# Minibinder variants against flagellar FliJ

The starting design was a 68-residue minibinder that laid its second helix along a helical face of the flagellar protein FliJ from a Gammaproteobacteria bacterium. All structures were predicted, and binding changes came from a computational assessment of those interfaces, not from measurement.

Target sequence: MKKSSRIQPLKNLASRHEQQAARVLGQSQTQLGQQQGRLQELFSYREEYQQRFYRHAKNGIDGAQLQAYQSFIQQLDEAIRQQRRQVDQSAQTCHTVTAQWREKHIRTQVLDKTIQRLQVNEERQAEKIQQREIDDRAGKRHYSTLE

Starting binder sequence: MTLEEKKALLAELKRQKQELEDKLAAVKEEFRRTGEPMNNKKMDLILKIYKLQMEIMFTTEEVKAMEQ

Predicted structure:
Amino acid sequence: MKKSSRIQPLKNLASRHEQQAARVLGQSQTQLGQQQGRLQELFSYREEYQQRFYRHAKNGIDGAQLQAYQSFIQQLDEAIRQQRRQVDQSAQTCHTVTAQWREKHIRTQVLDKTIQRLQVNEERQAEKIQQREIDDRAGKRHYSTLE
Amino acid sequence: MTLEEKKALLAELKRQKQELEDKLAAVKEEFRRTGEPMNNKKMDLILKIYKLQMEIMFTTEEVKAMEQ
Repeated sequence: MKKSSRIQPLKNLASRHEQQAARVLGQSQTQLGQQQGRLQELFSYREEYQQRFYRHAKNGIDGAQLQAYQSFIQQLDEAIRQQRRQVDQSAQTCHTVTAQWREKHIRTQVLDKTIQRLQVNEERQAEKIQQREIDDRAGKRHYSTLE
Repeated sequence: MTLEEKKALLAELKRQKQELEDKLAAVKEEFRRTGEPMNNKKMDLILKIYKLQMEIMFTTEEVKAMEQ
């Protein structure tokens, strides 16, 4: 069995591990995007509420209206803080999983390059053997060509 | 929109918000029992509730202004 064929199962295993890590990475990226989108929605609700309140306030407001505004802003700000923590957790997971995928990717690349190098060497050896057989059939001595 | 139409809208918004709050309470009770953290389903309900709360607050002010 050729050396390149003996290593192929190791590369196939590394490639499967890389693919598994890539799926986990994709899931973590989707989760991060979802959490970021929710955070943007909360910011948009807070801004919309603030702008609509300012428009109403130009005509005068009473204490009950001010208390309702302050209470809802506090609720939005708490939700924003909680959602920012979810974004931070998702980003940390994505960072960790990216590093894990990179490790698997490098392993696959190293094995792939090793197999390619071995295959080139095996092809060169096969060409030398074939050239000697051609020379021997034509009555040439293999001492006339060294490749 | 007439005053009566706006009062009907306000009542419908309040009904929808209560329905979503009931759903959120059920989801929170399920996850409290299991120890699950904040999830996508719970947050999606919270966002819908906040949108309705904002509309209720401003529709209430519009009704008050029309009743003066």

At one end of the interface, binder N40 hydrogen-bonded to target Q35 and R38, and binder D44 formed a salt bridge with that arginine. Binder L47, Y50, M54, M57 and F58 covered a largely aromatic strip that included target L42, Y45, Y49, F53 and F72. At the far end, binder E61 reached target Q65.

Each candidate was built on the running best, initially this design. Mutations always refer to the binder.

## M54K/F58E

The M54K/F58E variant showed far poorer predicted binding than the start. Binder M54 had rested against target E48, Y49 and F72, and binder F58 against target Y49, R52, F53 and H56. The variant could not be placed reliably. Burying charges among these rings was probably costly, although neither mutation was tested alone.

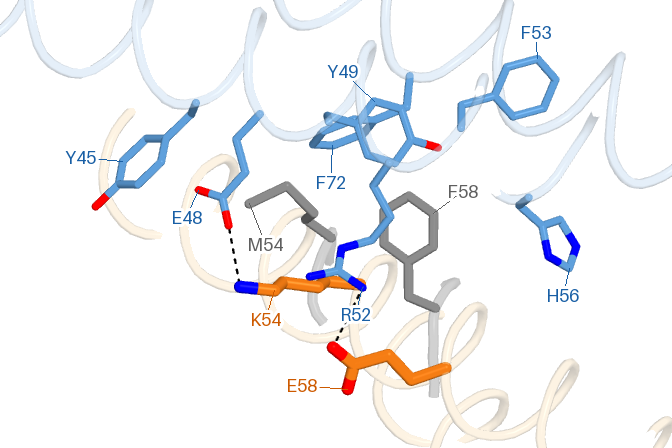
M54K/F58E near target Y49, F53 and F72, with old side chains in gray, new ones in orange and target residues in blue. Only one of the repeated predictions is pictured each time, with dashes for its possible hydrogen bonds; a bond that most other predictions lack is treated as absent in the text.

## E61F

In simulations of the complex, the E61F variant was predicted to bind more favorably than the running best. The glutamate had hydrogen-bonded to target Q65, whereas the phenylalanine lay against target F53, H56 and Q65. Extending the aromatic packing apparently outweighed the lost hydrogen bond. E61F was carried forward.

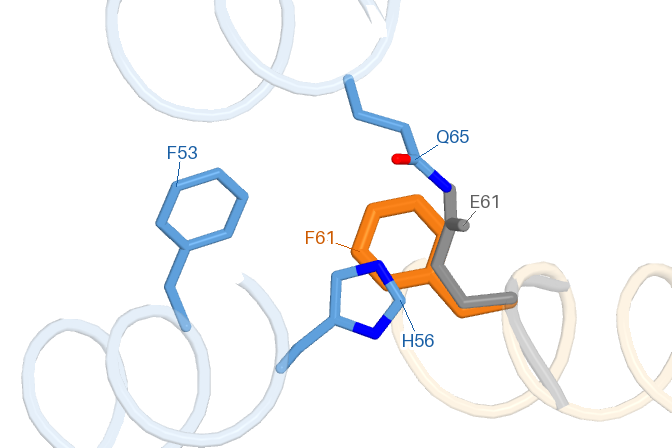
E61F beside target F53, H56 and Q65.

## K51W/M54D

Against the target, K51W/M54D was predicted to perform far worse than the running best. Binder K51 had leaned on target Y45, and binder M54 on target E48 and Y49. No dependable arrangement emerged for the variant. Aspartate may have been repelled by target E48, but the bulky tryptophan could also have contributed.

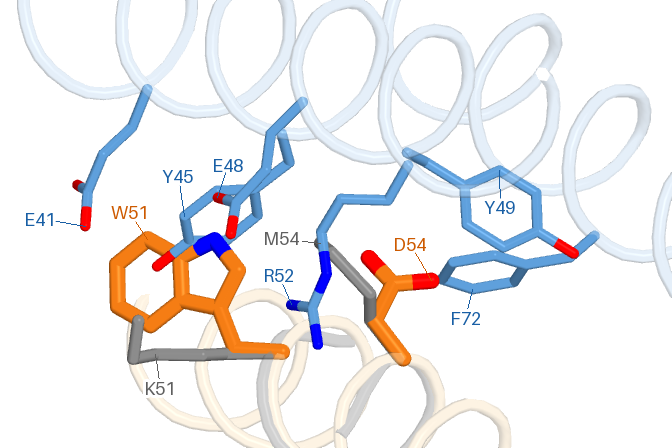
K51W/M54D overlaid on the earlier design's pose, with target Y45, E48 and Y49.

## Y50M

Engineered into the running best, Y50M roughly preserved modelled binding. The tyrosine had contacted target L42, Y45, F72, L76 and A79. Methionine gave up target L42 and Y45 but added Q75, while binder M43 and M54 gained target Q83 and F72, respectively. A flexible nonpolar chain seemed able to stand in for the ring, but with no clear gain, binder Y50 stayed.

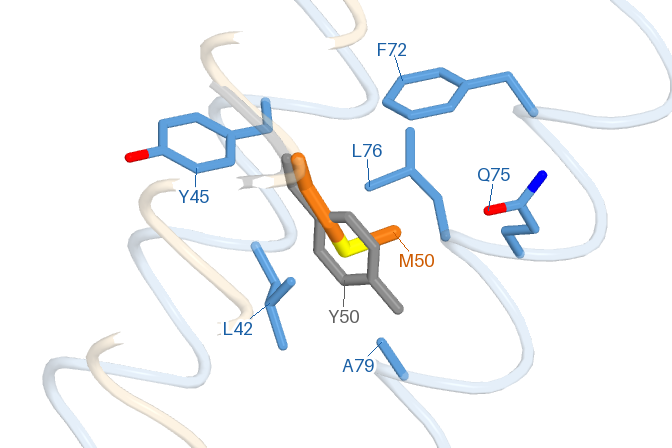
Y50M among target L42, F72, Q75, L76 and A79.

## F61V

Computed binding after F61V was worse than that of the running best. Phenylalanine had spanned target F53, H56 and Q65, while valine reached only H56. The branched side chain was probably too short to cover this patch, and binder F61 was kept.

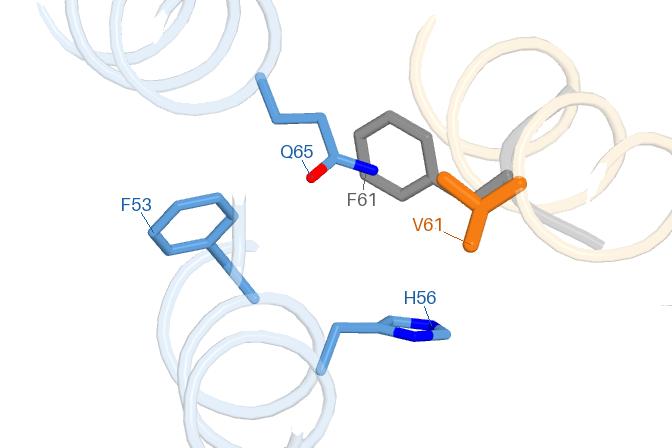
F61V with target F53, H56 and Q65.

## F58W

The F58W variant showed much poorer predicted binding. Tryptophan retained the phenylalanine's contacts with target Y49, R52 and F53 and added H56. Binder M54 gained target F72, but binder F61 lost target F53. The larger ring may have crowded its neighbor, though the contacts hardly explained so large a drop.

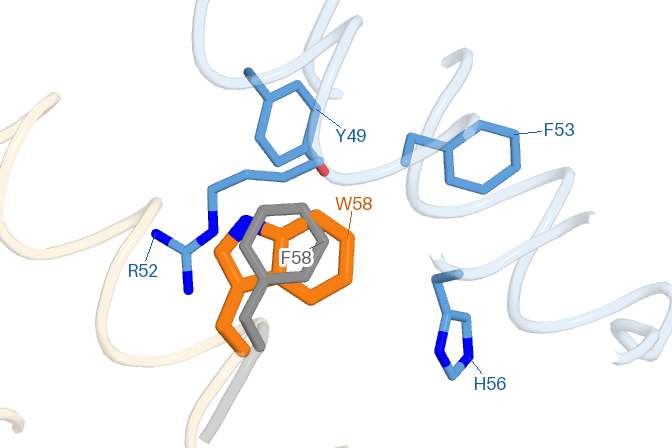
F58W against target Y49, R52, F53 and H56.

## L47F

In simulations, the L47F variant was predicted to bind less favorably than the running best. Leucine had sat among target R38, L42 and Y45. Phenylalanine kept these and added target E41, but binder K51 lost contact with target Y45. The rigid ring perhaps fitted this site less well than leucine.

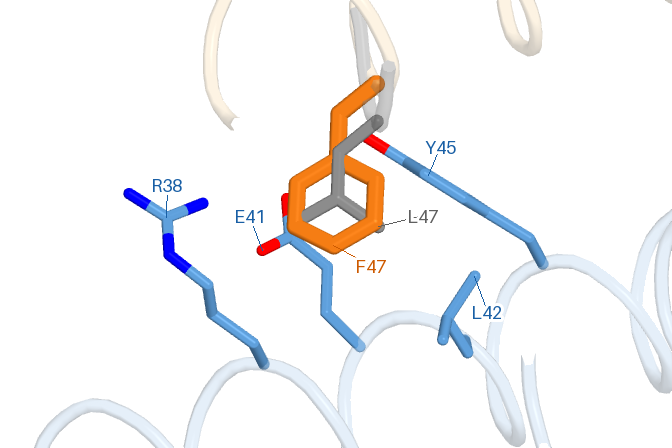
L47F among target R38, E41, L42 and Y45.

## M54I/F58S

Against the target, M54I/F58S was predicted to perform better than the running best. Isoleucine kept the methionine's contacts with target E48 and Y49 and added Y45 and R52. Serine exchanged the phenylalanine's packing against target Y49, R52 and F53 for hydrogen bonds to R52 and H56.

Nearby, binder M57 left target A68 and gained R52 and F53, while binder L47 picked up target E41. The small serine may have made room for binder M57, but the gain could not be assigned to either mutation. Both were carried forward.

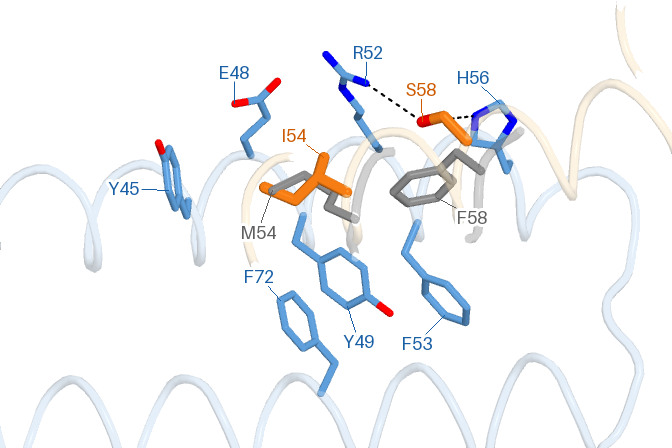
M54I/F58S with target Y45, E48, Y49, R52 and H56.

## M57W/F61N

Introduced into the running best, M57W/F61N greatly loosened modelled binding. Binder M57 had covered target Y49, R52 and F53, and binder F61 had met target F53, H56, Q65 and the loop residue I61. The variant's placement was too uncertain to assign contacts. Added bulk at one position and a lost ring at the other plausibly disrupted the packing around target F53.

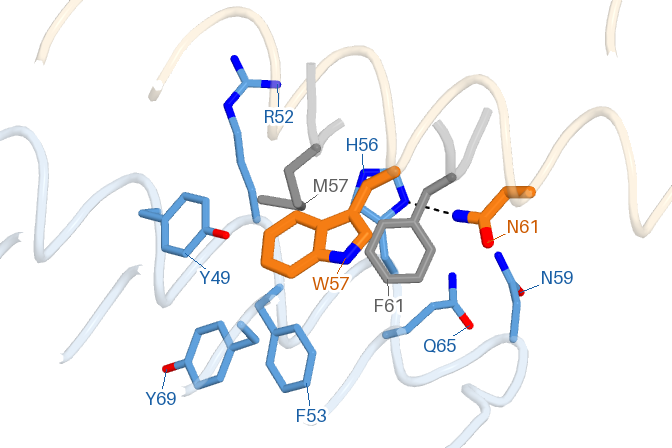
M57W/F61N near target Y49, R52, F53, H56 and Q65.

## L47R/M57F

Predicted binding after L47R/M57F was far worse than that of the running best. Arginine formed a salt bridge with target E41 and still touched Y45, but lost the leucine's contacts with R38 and L42. Phenylalanine kept target Y49 and F53 while trading R52 for H56.

Binder N40 lost its hydrogen bond to target Q35, binder D44 its salt bridge to target R38, and binder F61 its contact with target F53. The new charge pair apparently could not offset disturbances at both ends of the interface.

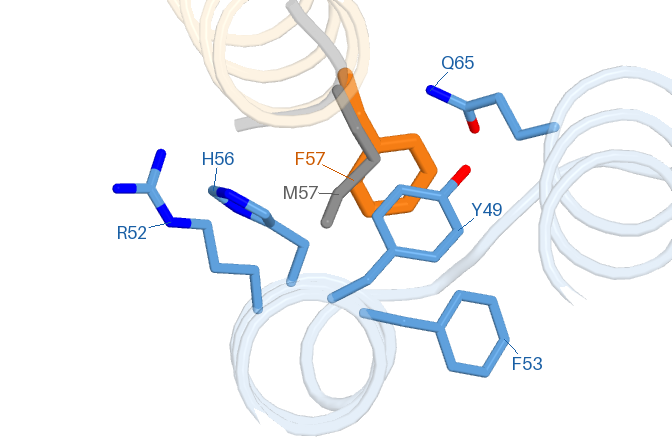
M57F beside target Y49, R52, F53 and H56.

## L47E/Q53L

The L47E/Q53L variant showed far poorer computed binding. At binder position 53, leucine touched target F72 just as glutamine had. At position 47, glutamate kept only target Y45, losing R38, E41 and L42. The links from binder N40 to target Q35 and binder D44 to target R38 vanished again, although binder E55 was no longer close to the like-charged target E48. Repulsion between the new glutamate and target E41 was a plausible cause, though it was not isolated.

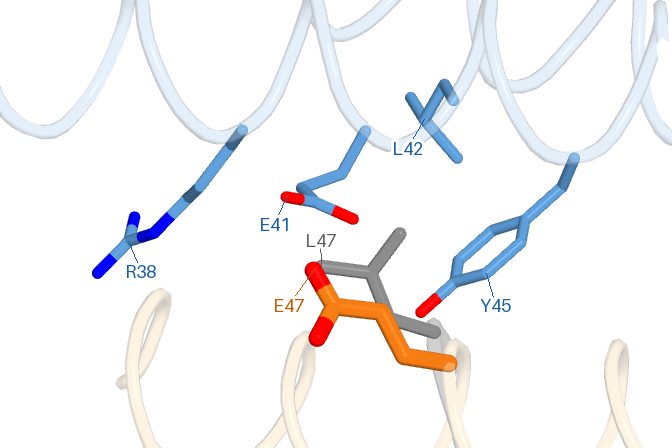
L47E with target R38, E41, L42 and Y45.

## I46K

In simulations of the complex, the I46K variant was predicted to bind more favorably than the running best. Isoleucine had made no lasting contact with the target, whereas lysine hydrogen-bonded to target Q82. Binder M43 also gained target A79, while a salt bridge between binder K64 and target D62 disappeared. Lysine's length and terminal amine probably let it use a polar partner at the interface edge. I46K was carried forward.

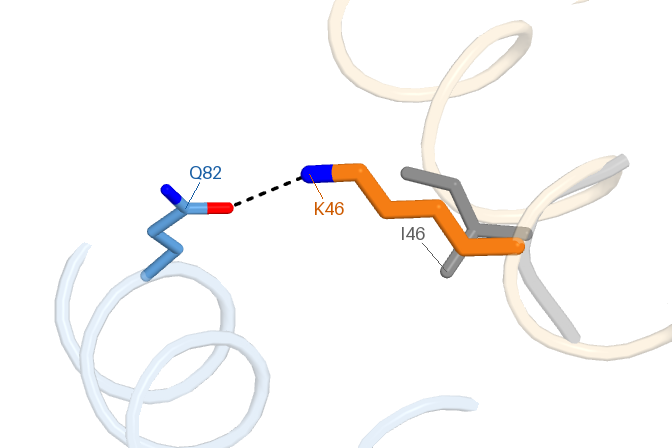
I46K beside target Q82.

## S58D

Against the target, S58D was predicted to perform on par with the running best. Aspartate kept the serine's hydrogen bond to target H56 and added packing and a salt bridge with R52. The cost of stripping water from the charges may have cancelled that benefit. Binder S58 stayed.

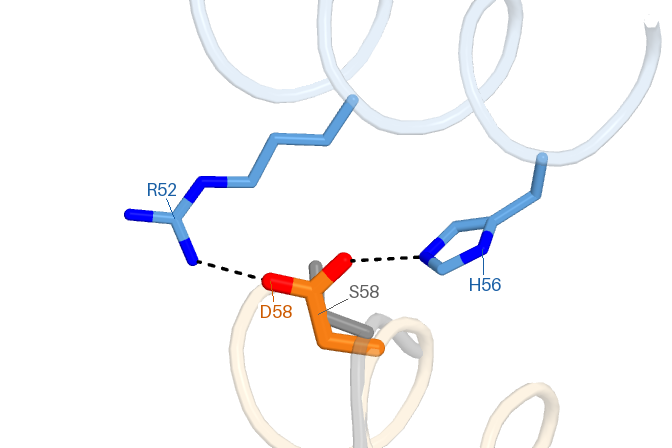
S58D with target R52 and H56.

## F31S/M66A

Built into the running best, F31S/M66A left modelled binding about the same. Neither binder position 31, in the first helix, nor 66, in the second, made steady contact with the target before or after, which likely explained the result. The pair was not retained.

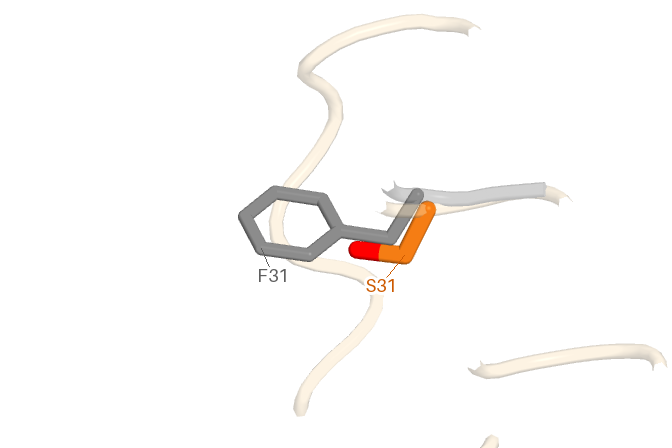
F31S, with no target residue near enough to be drawn.

## E55K/S58D

Computed binding after E55K/S58D was on par with that of the running best. Binder E55 had formed a salt bridge with target R52 while lying near the negative target E48. Lysine engaged neither, so an attraction and a repulsion went together. Aspartate again paired with target R52 and kept the hydrogen bond to H56.

Binder K64 regained target D62, while binder Y50 and I54 lost target Q75 and R52, respectively. These exchanges seemed to balance, and neither mutation was kept.

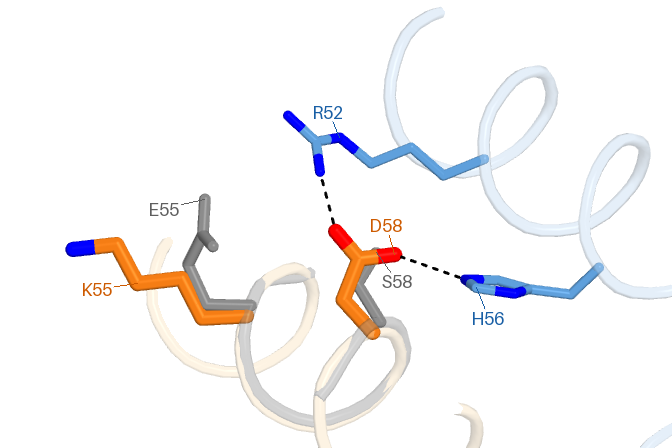
E55K/S58D near target R52 and H56.

## N39H/L47G

The N39H/L47G variant showed poorer predicted binding. Histidine kept the asparagine's contact with target Q86 and added a hydrogen bond to Q83. Glycine only grazed target Y45, where leucine had also met R38, E41 and L42. Binder M43 lost target A79 and Q83, and binder Y50 lost target Q75, though binder K64 recovered target D62. Emptying the leucine's site probably outweighed the polar gains, but the mutations were not separated.

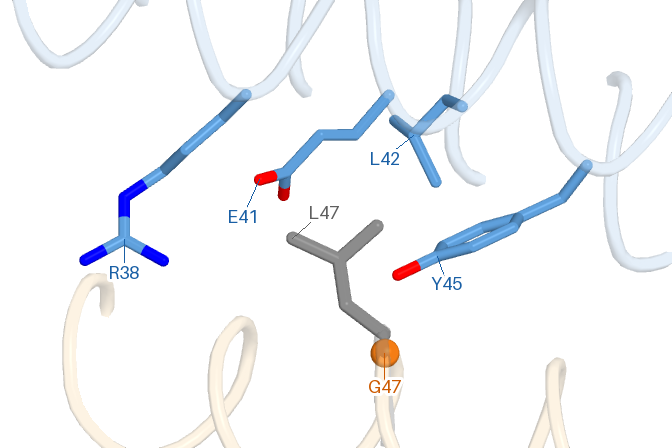
L47G among target R38, E41, L42 and Y45.

## Final design: I46K/M54I/F58S/E61F

The best design overall carried I46K/M54I/F58S/E61F. It had a confidently modelled interface and was predicted to bind far better than the start.

Final binder sequence: MTLEEKKALLAELKRQKQELEDKLAAVKEEFRRTGEPMNNKKMDLKLKIYKLQIEIMSTTFEVKAMEQ

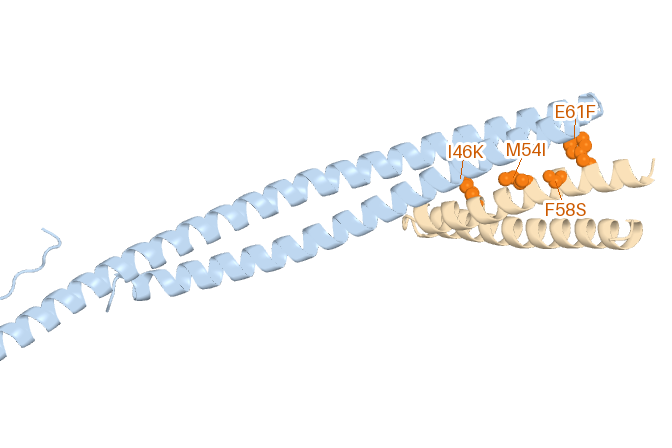
The final complex, with the target in pale blue, the binder in pale orange and side chains that differ from the start as orange spheres.

## What the predictions favored

The predictions favored a helix with well-fitted nonpolar side chains along FliJ's aromatic strip. Binder position 47 did best with leucine, between target R38, L42 and Y45, and position 50 accepted tyrosine or methionine. Binder I54 and M57 flanked target Y49, although both positions were only varied in paired mutations. At binder position 61, phenylalanine against target F53 and H56 outperformed glutamate and valine.

Polar residues bordered this core: binder N40 and D44 at target R38, binder K46 at target Q82, and serine or aspartate at binder position 58, alongside I54, facing target H56.

The predictions disfavored extra bulk at binder positions 47 and 58 and a shorter side chain at 61. Every paired mutation that put a charge at binder position 47 or 54, glycine at 47 or an aromatic ring at 57 also fared worse. An added salt bridge did not guarantee better predicted binding, so each new contact was best weighed against what its neighbors lost.